Designing a helical minibinder against a PKD domain surface

A site made of β-strands and their adjoining loops poses a mixed chemical problem. This one offered aromatic rings, small side chains and charges of both signs, so a binder had to cover greasy surface while finding partners for any polar groups it took away from water. The target was a PKD domain-containing protein from unclassified Gemmatimonadota, possibly just one domain of it, and the binder was a 90-residue miniprotein. All structures and binding outcomes here are computational predictions, not experimental measurements.

Target sequence: MPRFPLPALRACTTCAVLLVGCQSPVAPVQSTATRPPAQPTQPTLSFEISGPSQIDTNGPFSWVAFAFGGSGQYQYRWDVTRQAGQQPITTSSERGLSLLVTDSDGDMVLRLTVTSGNQTRVESLAVRNCIGGCK

Starting binder: QNEEEKFAKLFEKNRKKYLKYAKKFIKEANKNKIEDKKIFNKLSDVPSKKSVKKLLKLVEKLYDKYKDKKKYKKFTKAMKDLIKILKKLI

This is the structural model for those sequences.
Amino acid sequence: MPRFPLPALRACTTCAVLLVGCQSPVAPVQSTATRPPAQPTQPTLSFEISGPSQIDTNGPFSWVAFAFGGSGQYQYRWDVTRQAGQQPITTSSERGLSLLVTDSDGDMVLRLTVTSGNQTRVESLAVRNCIGGCK
Amino acid sequence: QNEEEKFAKLFEKNRKKYLKYAKKFIKEANKNKIEDKKIFNKLSDVPSKKSVKKLLKLVEKLYDKYKDKKKYKKFTKAMKDLIKILKKLI
Repeated sequence: MPRFPLPALRACTTCAVLLVGCQSPVAPVQSTATRPPAQPTQPTLSFEISGPSQIDTNGPFSWVAFAFGGSGQYQYRWDVTRQAGQQPITTSSERGLSLLVTDSDGDMVLRLTVTSGNQTRVESLAVRNCIGGCK
Repeated sequence: QNEEEKFAKLFEKNRKKYLKYAKKFIKEANKNKIEDKKIFNKLSDVPSKKSVKKLLKLVEKLYDKYKDKKKYKKFTKAMKDLIKILKKLI
């Protein structure tokens, strides 16, 4: 059945060779068209730690993070060390940290990492253990 | 008008005052060595009217425990001030 004569396609095939030359991969429009949409700007992530920086008596104490900006949703990681750079003696993923502190615990550094959206902030609070006195 | 949007506007209007009283509550709780993990964890979580209602109930229960103890006067005042701002938010 000669309903689809290939001679017409062969003539278009010759044009297709020219189209290959015109279809050079120097089409930066495709790159600009495939650029991801600009990410919505989020307010700068910030937070503050509320709680004592000096402890004078035995007992439980608590620290609470207040976060601002970012995506509005926050992930928390507390790392408690006896000295900066040591392995944590306590960790927590809660918004608040509670510790029982005695005179045997020494000074501490509370490191809080807050993640919100694509932002991460790290702050540390040095906590001086003055149980029994500091002079 | 959706209740979530209404609450978000109300909270932003009162955010600084809420934070002031929340921090004072933490300070006074620490001075009296009072640990309430549920309250402390909810103090930083203020995205909804529902969470504020839960926090209010917890602080009111704690306030009732201490309201008649004269040596905790600063702590009960801090709780009273926090309760007042929480009630404005619901």

In the starting model, the binder's first helix laid Arg15, Leu19, Ala22, Lys23 and Ile26 along the target's Phe68, Phe66 and Val64, with Asn30 at target Phe61 and Ser62. A loop carrying Lys33 and Glu35 led into the second helix, which presented Phe40, Asn41, Leu43 and Ser44, followed by Asp45 in the next loop. A script chose the edits, all in the binder. Each variant was built on and compared with the parent sequence, meaning the best design up to that point.

1. With p.Lys23Ala/p.Phe40Trp/p.Asn41Ser, the modelled interface deteriorated sharply. In the parent sequence, Lys23 formed a salt bridge with target Glu48, Phe40 rested against target Ser62 and Val64, and Asn41 hydrogen-bonded to the backbone of target Gly96. The variant could not be placed reliably. Alanine cannot form a salt bridge, but the three edits could not be judged separately.

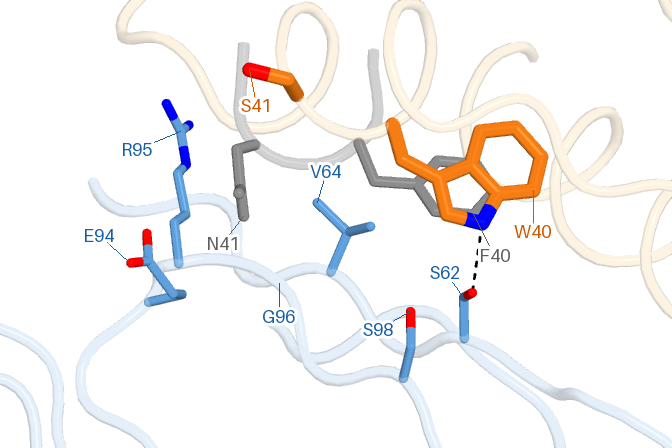
Binder edits p.Phe40Trp/p.Asn41Ser near target Ser62, Val64 and Gly96, with old side chains in gray, new ones in orange and target residues in blue. Here and below, any dashes link polar atoms that lie close in one sampled model; the text goes by what most predictions agree on, which may be fewer bonds.

2. The variant p.Phe40Glu/p.Asn41Trp/p.Leu43Gly also brought a large deterioration. Glu40 and Gly43 made no lasting contact, giving up the packing of their predecessors against target Ser62, Val64 and Phe66. Trp41 lay against target Val64 and Arg95 in a shifted pose, and the binder's Asp45 lost its salt bridge to that arginine. New aromatic contacts from binder Phe11 and Tyr18 apparently did not compensate.

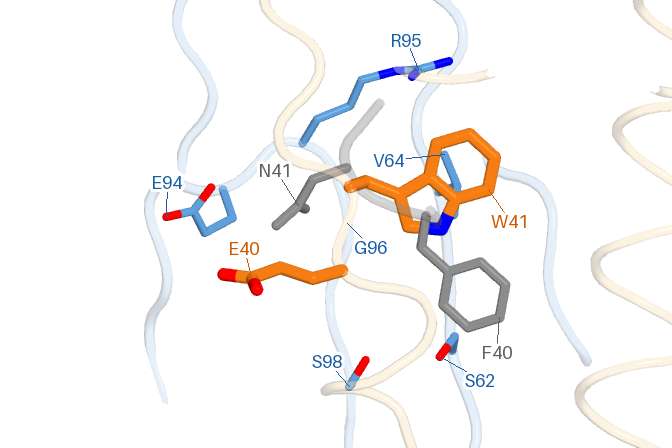
Binder edits p.Phe40Glu/p.Asn41Trp beside target Ser62, Val64 and Arg95.

3. Taken alone, p.Phe40Gly made the modelled interface deteriorate. Where the ring had covered target Ser62 and Val64, glycine only grazed Val64 and Gly96. Lost nonpolar packing was a likely cause, although glycine's poor fit in helices may have contributed.

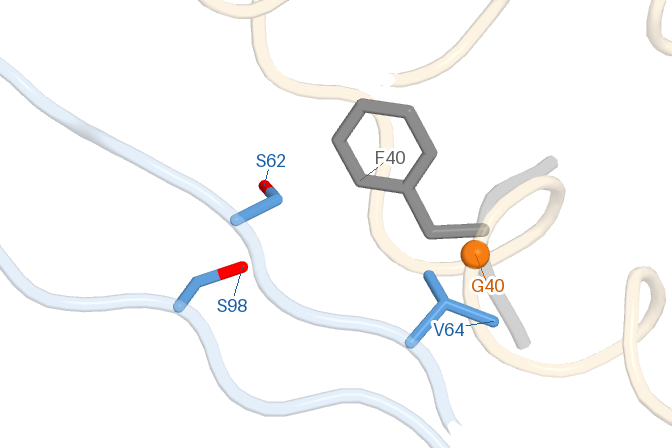
Binder edit p.Phe40Gly opposite target Ser62 and Val64.

4. A steep deterioration followed p.Lys23Leu, and the model found no dependable binding mode. Lysine had done two jobs, laying its carbon chain against target Phe66 and pairing its charged tip with target Glu48. Leucine could in principle supply only the greasy part, which suggested that the charge pair mattered.

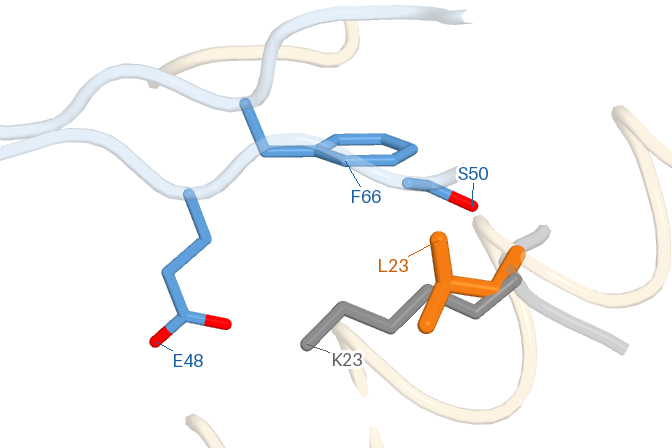
Binder edit p.Lys23Leu with target Glu48, Ser50 and Phe66.

5. Under p.Arg15Lys/p.Asn30Ser/p.Ser44Asp, the modelled interface deteriorated severely. Arg15 had leaned on target Phe68, Asn30 had touched target Phe61 and hydrogen-bonded to the Ser62 backbone, and Ser44 had sat against target Arg95. An aspartate near that arginine looked reasonable on paper, yet no trustworthy pose emerged, and the responsible edit could not be identified.

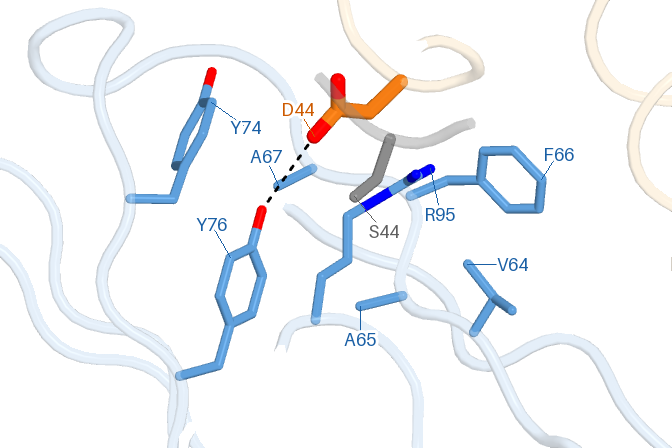
Binder edit p.Ser44Asp among target Ala65, Phe66, Tyr76 and Arg95.

6. With p.Lys37Arg, the modelled interface improved. Lysine had only brushed target Glu94 and Ser98, whereas arginine formed a salt bridge with Glu94. Binder Asn41 also gained hydrogen bonds to Glu94 and to the backbone of target Arg95. Since the charge was unchanged, the benefit probably came from arginine's reach and its flat guanidinium group, which pairs well with a carboxylate. This variant became the parent sequence.

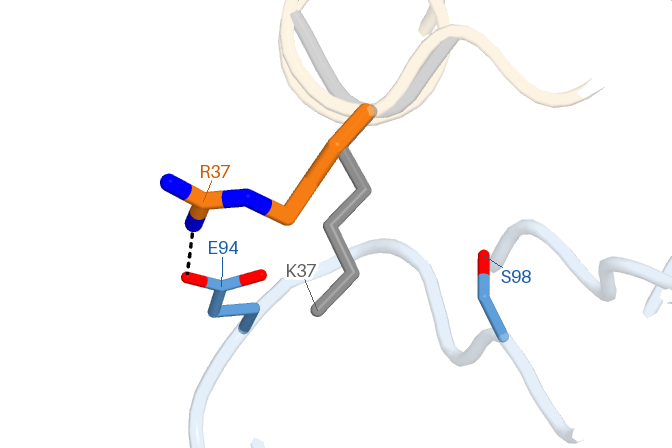
Binder edit p.Lys37Arg next to target Glu94 and Ser98.

7. The edit p.Lys33Gly caused the modelled interface to deteriorate. From the binder's loop, lysine had hydrogen-bonded to target Thr57 and the Asn58 backbone while lying against Asn58 and Pro60. Glycine kept only a faint touch on Pro60, and binder Asn41 lost its bond to the target's Arg95 backbone. A long side chain with a polar tip seemed useful for spanning this target loop.

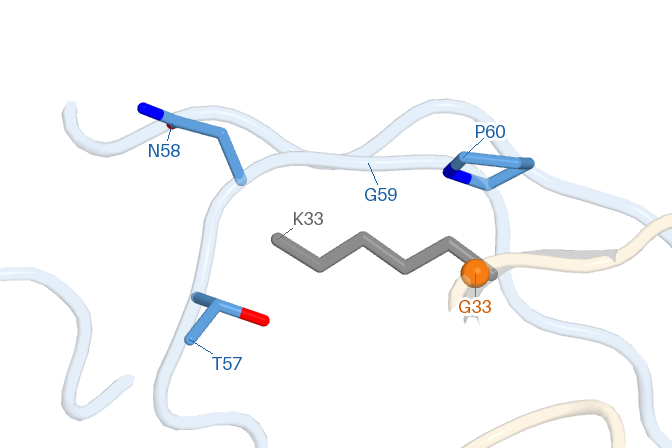
Binder edit p.Lys33Gly along target Thr57, Asn58, Gly59 and Pro60.

8. For p.Glu35Leu/p.Asn41Gln/p.Asp45Asn, the modelled interface improved. Position 35 traded a hydrogen bond with target Ser98 for packing against target Pro60 and Phe61, whose rings are natural partners for leucine. Gln41 kept the hydrogen bond to target Glu94 and lay against Arg95, though without asparagine's backbone bonds. Asn45 gave up the salt bridge to Arg95. Elsewhere, binder Lys33 gained contact with target Gly59 but lost its Asn58 bond, and Lys23 left target Phe66. Better nonpolar coverage may have outweighed the lost polar contacts, but this variant could not apportion the credit. All three edits joined Arg37 in the parent sequence.

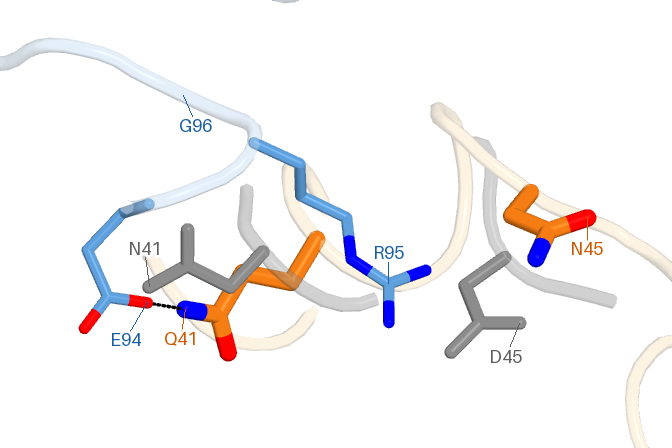
Binder edits p.Asn41Gln/p.Asp45Asn beside target Glu94, Arg95 and Gly96.

9. On introducing p.Leu19Phe, the modelled interface deteriorated greatly. Phenylalanine touched the same target residues as leucine, Phe66 and Phe68, so the local contacts did not explain the result. Farther away, binder Ser44 lost a hydrogen bond that it made to the target's Ala65 backbone in the parent sequence. The larger ring may have changed how the helices sat on the sheet.

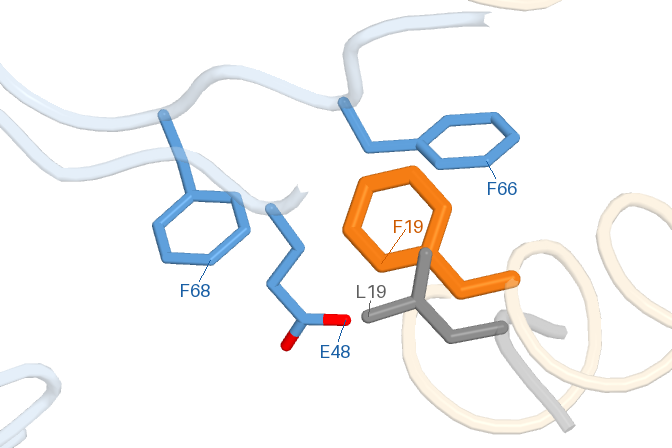
Binder edit p.Leu19Phe facing target Phe66 and Phe68.

10. The result of p.Ser44Leu was a large deterioration. Serine had hydrogen-bonded to the target's Ala65 backbone and nestled against Arg95, while leucine lost the bond and hardly reached the arginine. Binder Asn45 picked up contacts with target Phe66 and Ala67, and Lys33 regained its bond to target Asn58, without rescuing the design. A small polar side chain probably suited this close approach to the strand.

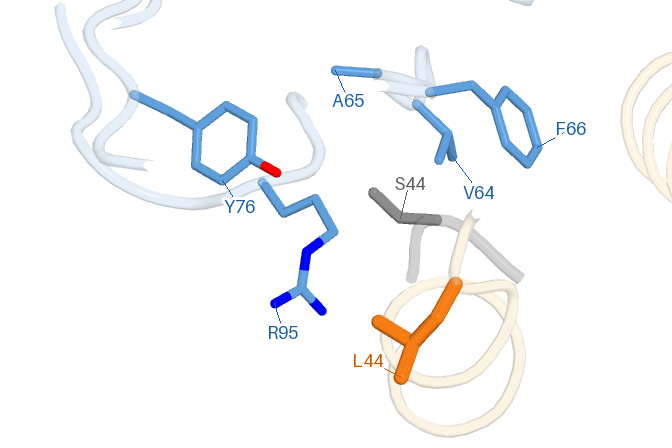
Binder edit p.Ser44Leu near target Ala65, Phe66 and Arg95.

11. With p.Lys23Arg/p.Lys33Trp/p.Phe40Ser, the modelled interface deteriorated so much that no credible pose remained. The replaced residues had supplied the salt bridge to target Glu48, the hydrogen bond to target Thr57 and cover for target Val64. Arginine preserved the charge at 23, but alongside two drastic edits its own effect was unreadable.

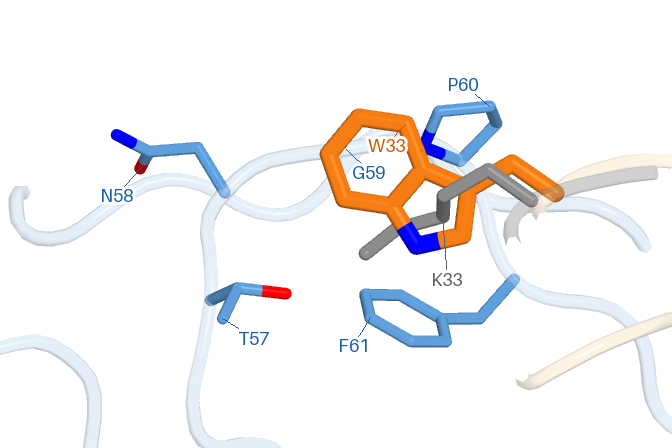
Binder edit p.Lys33Trp by target Thr57, Gly59, Pro60 and Phe61.

12. Combining p.Leu35Gln/p.Phe40Ile/p.Ser44His led to a major deterioration. Gln35 stayed against target Pro60 and Phe61 and added hydrogen bonds to the Pro60 backbone and Ser62, while Ile40 kept phenylalanine's partners. His44, however, lost the bond to target Ala65, as leucine had, and binder Arg15 came off target Phe68. Extra hydrogen bonds were therefore no guarantee of a better prediction.

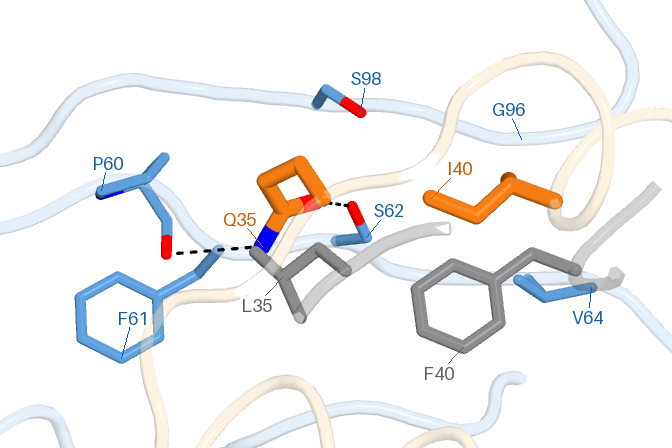
Binder edits p.Leu35Gln/p.Phe40Ile with target Pro60, Phe61, Ser62 and Val64.

13. The modelled interface deteriorated heavily with p.Arg15Glu/p.Leu19Phe/p.Lys33Arg. Glu15 failed to hold arginine's contact with target Phe68, and Arg33 kept the bond to target Thr57 but no longer lay against Pro60. Phe19 again retained its aromatic partners while binder Ser44 lost its bond to target Ala65. Because p.Leu19Phe had been very damaging alone, little could be concluded about the other edits.

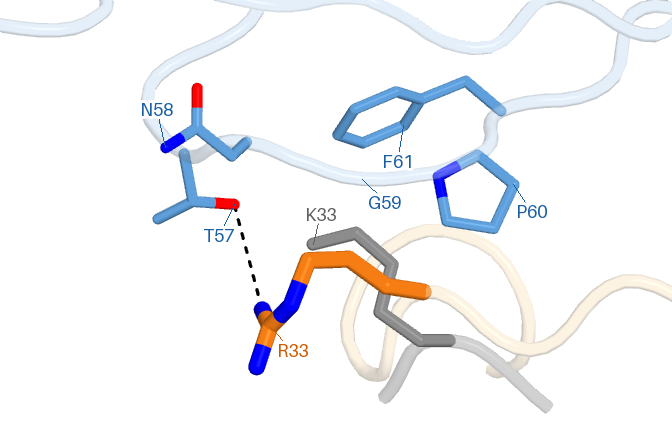
Binder edit p.Lys33Arg alongside target Thr57, Gly59, Pro60 and Phe61.

14. After p.Leu19Met/p.Asn30Pro/p.Asn45Gln, the modelled interface deteriorated. Met19 added target Glu48 to leucine's contacts, and Gln45 reached target Tyr74 and Tyr76. Pro30 lost asparagine's hold on target Phe61 and Ser62. The pose shifted, with binder Ala22 leaving target Phe66 and Ile26 leaving target Ser50 and Val64. Proline, which disrupts helices and cannot donate a hydrogen bond, was a plausible but unproven cause.

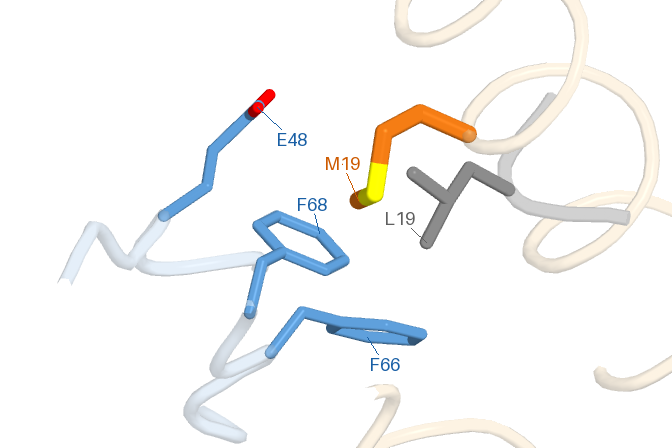
Binder edit p.Leu19Met near target Glu48, Phe66 and Phe68.

15. Restoring the original residue with p.Asn45Asp made the modelled interface deteriorate. Asparagine had scarcely touched target Arg95, and aspartate rebuilt the salt bridge, while binder Val46 gained contact with target Tyr74. Binder Ser44, however, lost its bond to the target's Ala65 backbone. An exposed charge pair may be worth little if it pulls a neighbor out of place. This comparison isolated one edit from variant 8 and favored Asn45 in this background.

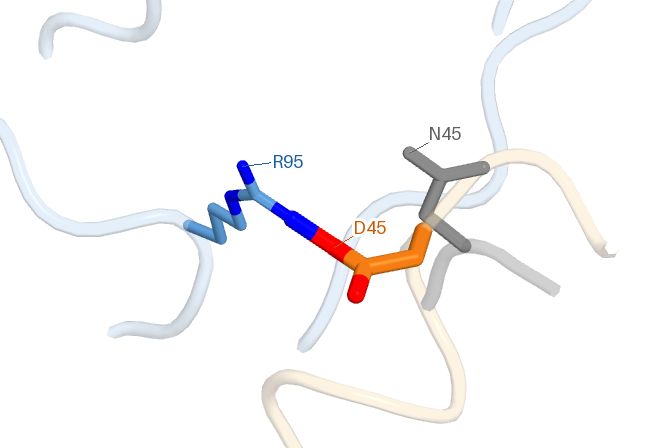
Binder edit p.Asn45Asp with target Arg95.

16. A severe deterioration came with p.Arg15Val/p.Lys23Tyr/p.Asn30Met, which left the binder's placement uncertain. These first-helix edits removed the side chains that had met target Phe68, paired with Glu48 and bonded to the Ser62 backbone. The result agreed with the sensitivity of position 23 without isolating it.

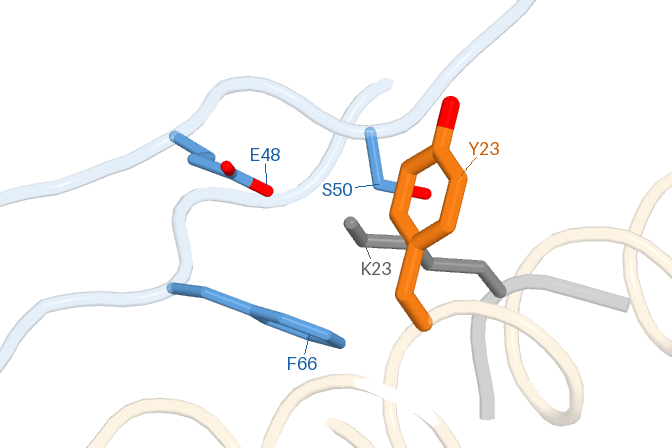
Binder edit p.Lys23Tyr opposite target Glu48, Ser50 and Phe66.

17. Given p.Leu19Phe/p.Leu43Trp/p.Ser44Phe, the modelled interface deteriorated drastically, and no reliable complex formed. Leu19 had fitted against target Phe66 and Phe68, Leu43 had only skimmed Phe66, and Ser44 had bonded to target Ala65. Crowding was a reasonable guess, since enlarging either 19 or 44 alone had already been costly.

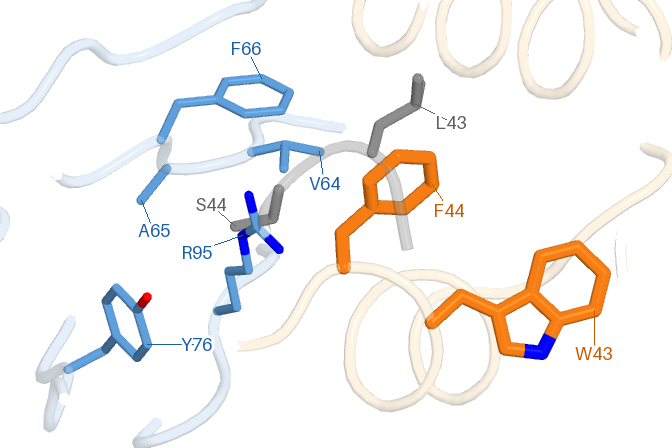
Binder edits p.Leu43Trp/p.Ser44Phe near target Val64, Ala65, Phe66 and Arg95.

18. With p.Arg15Asn/p.Arg37Tyr/p.Leu43Tyr, the modelled interface deteriorated sharply, and the model settled on no convincing pose. Tyr37 lacked the charge that had paired with target Glu94, Asn15 was much shorter than the arginine at target Phe68, and Tyr43 added bulk near target Phe66. Any of these could have contributed.

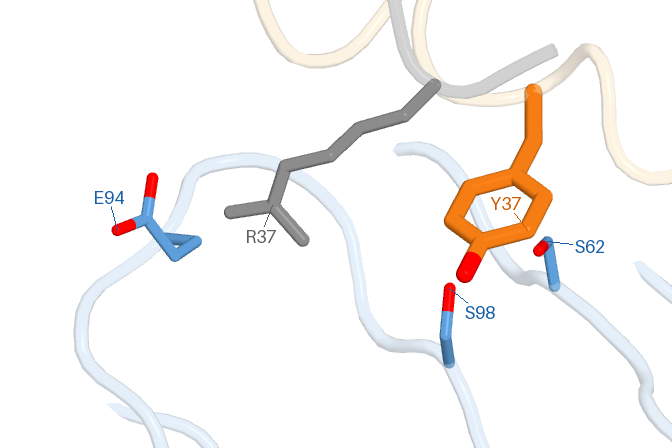
Binder edit p.Arg37Tyr, with the variant overlaid on the parent's pose, near target Ser62, Glu94 and Ser98.

The best design overall was variant 8, carrying p.Glu35Leu/p.Lys37Arg/p.Asn41Gln/p.Asp45Asn relative to the start. Its modelled interface was greatly improved over the original and was predicted with confidence.

Final binder: QNEEEKFAKLFEKNRKKYLKYAKKFIKEANKNKILDRKIFQKLSNVPSKKSVKKLLKLVEKLYDKYKDKKKYKKFTKAMKDLIKILKKLI

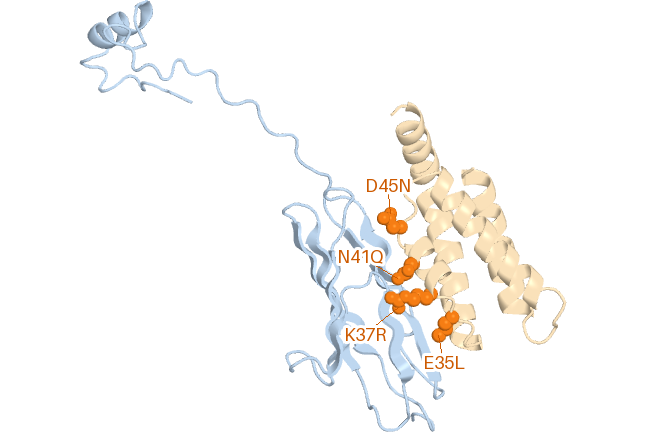
The whole final complex, with the target in pale blue, the binder in pale orange and the side chains that differ from the start as orange spheres.

Against this target, the predictions favored closely fitted nonpolar coverage bordered by well-placed polar groups. Binder Leu19, Ala22, Ile26 and Phe40 covered the strip formed by target Val64, Phe66 and Phe68, with leucine preferred to phenylalanine at 19 and a ring preferred to glycine at 40. Around that strip, the models favored lysine at binder position 23 for target Glu48, arginine at 37 for target Glu94, and a long, polar-tipped lysine at 33 for target Thr57 and its loop. Near the target's Ala65 backbone, they preferred a small serine at 44 followed by a neutral asparagine at 45.

The remaining binder contacts were never tested alone: Arg15 against target Phe68, Asn30 bonding to the target's Ser62 backbone, Leu35 over target Pro60 and Phe61, and Gln41 bonding to target Glu94. The predictions argued against adding bulk at 19 or 44, stripping the side chain from 33 or 40, removing the charge at 23, and pursuing a salt bridge to target Arg95 from position 45.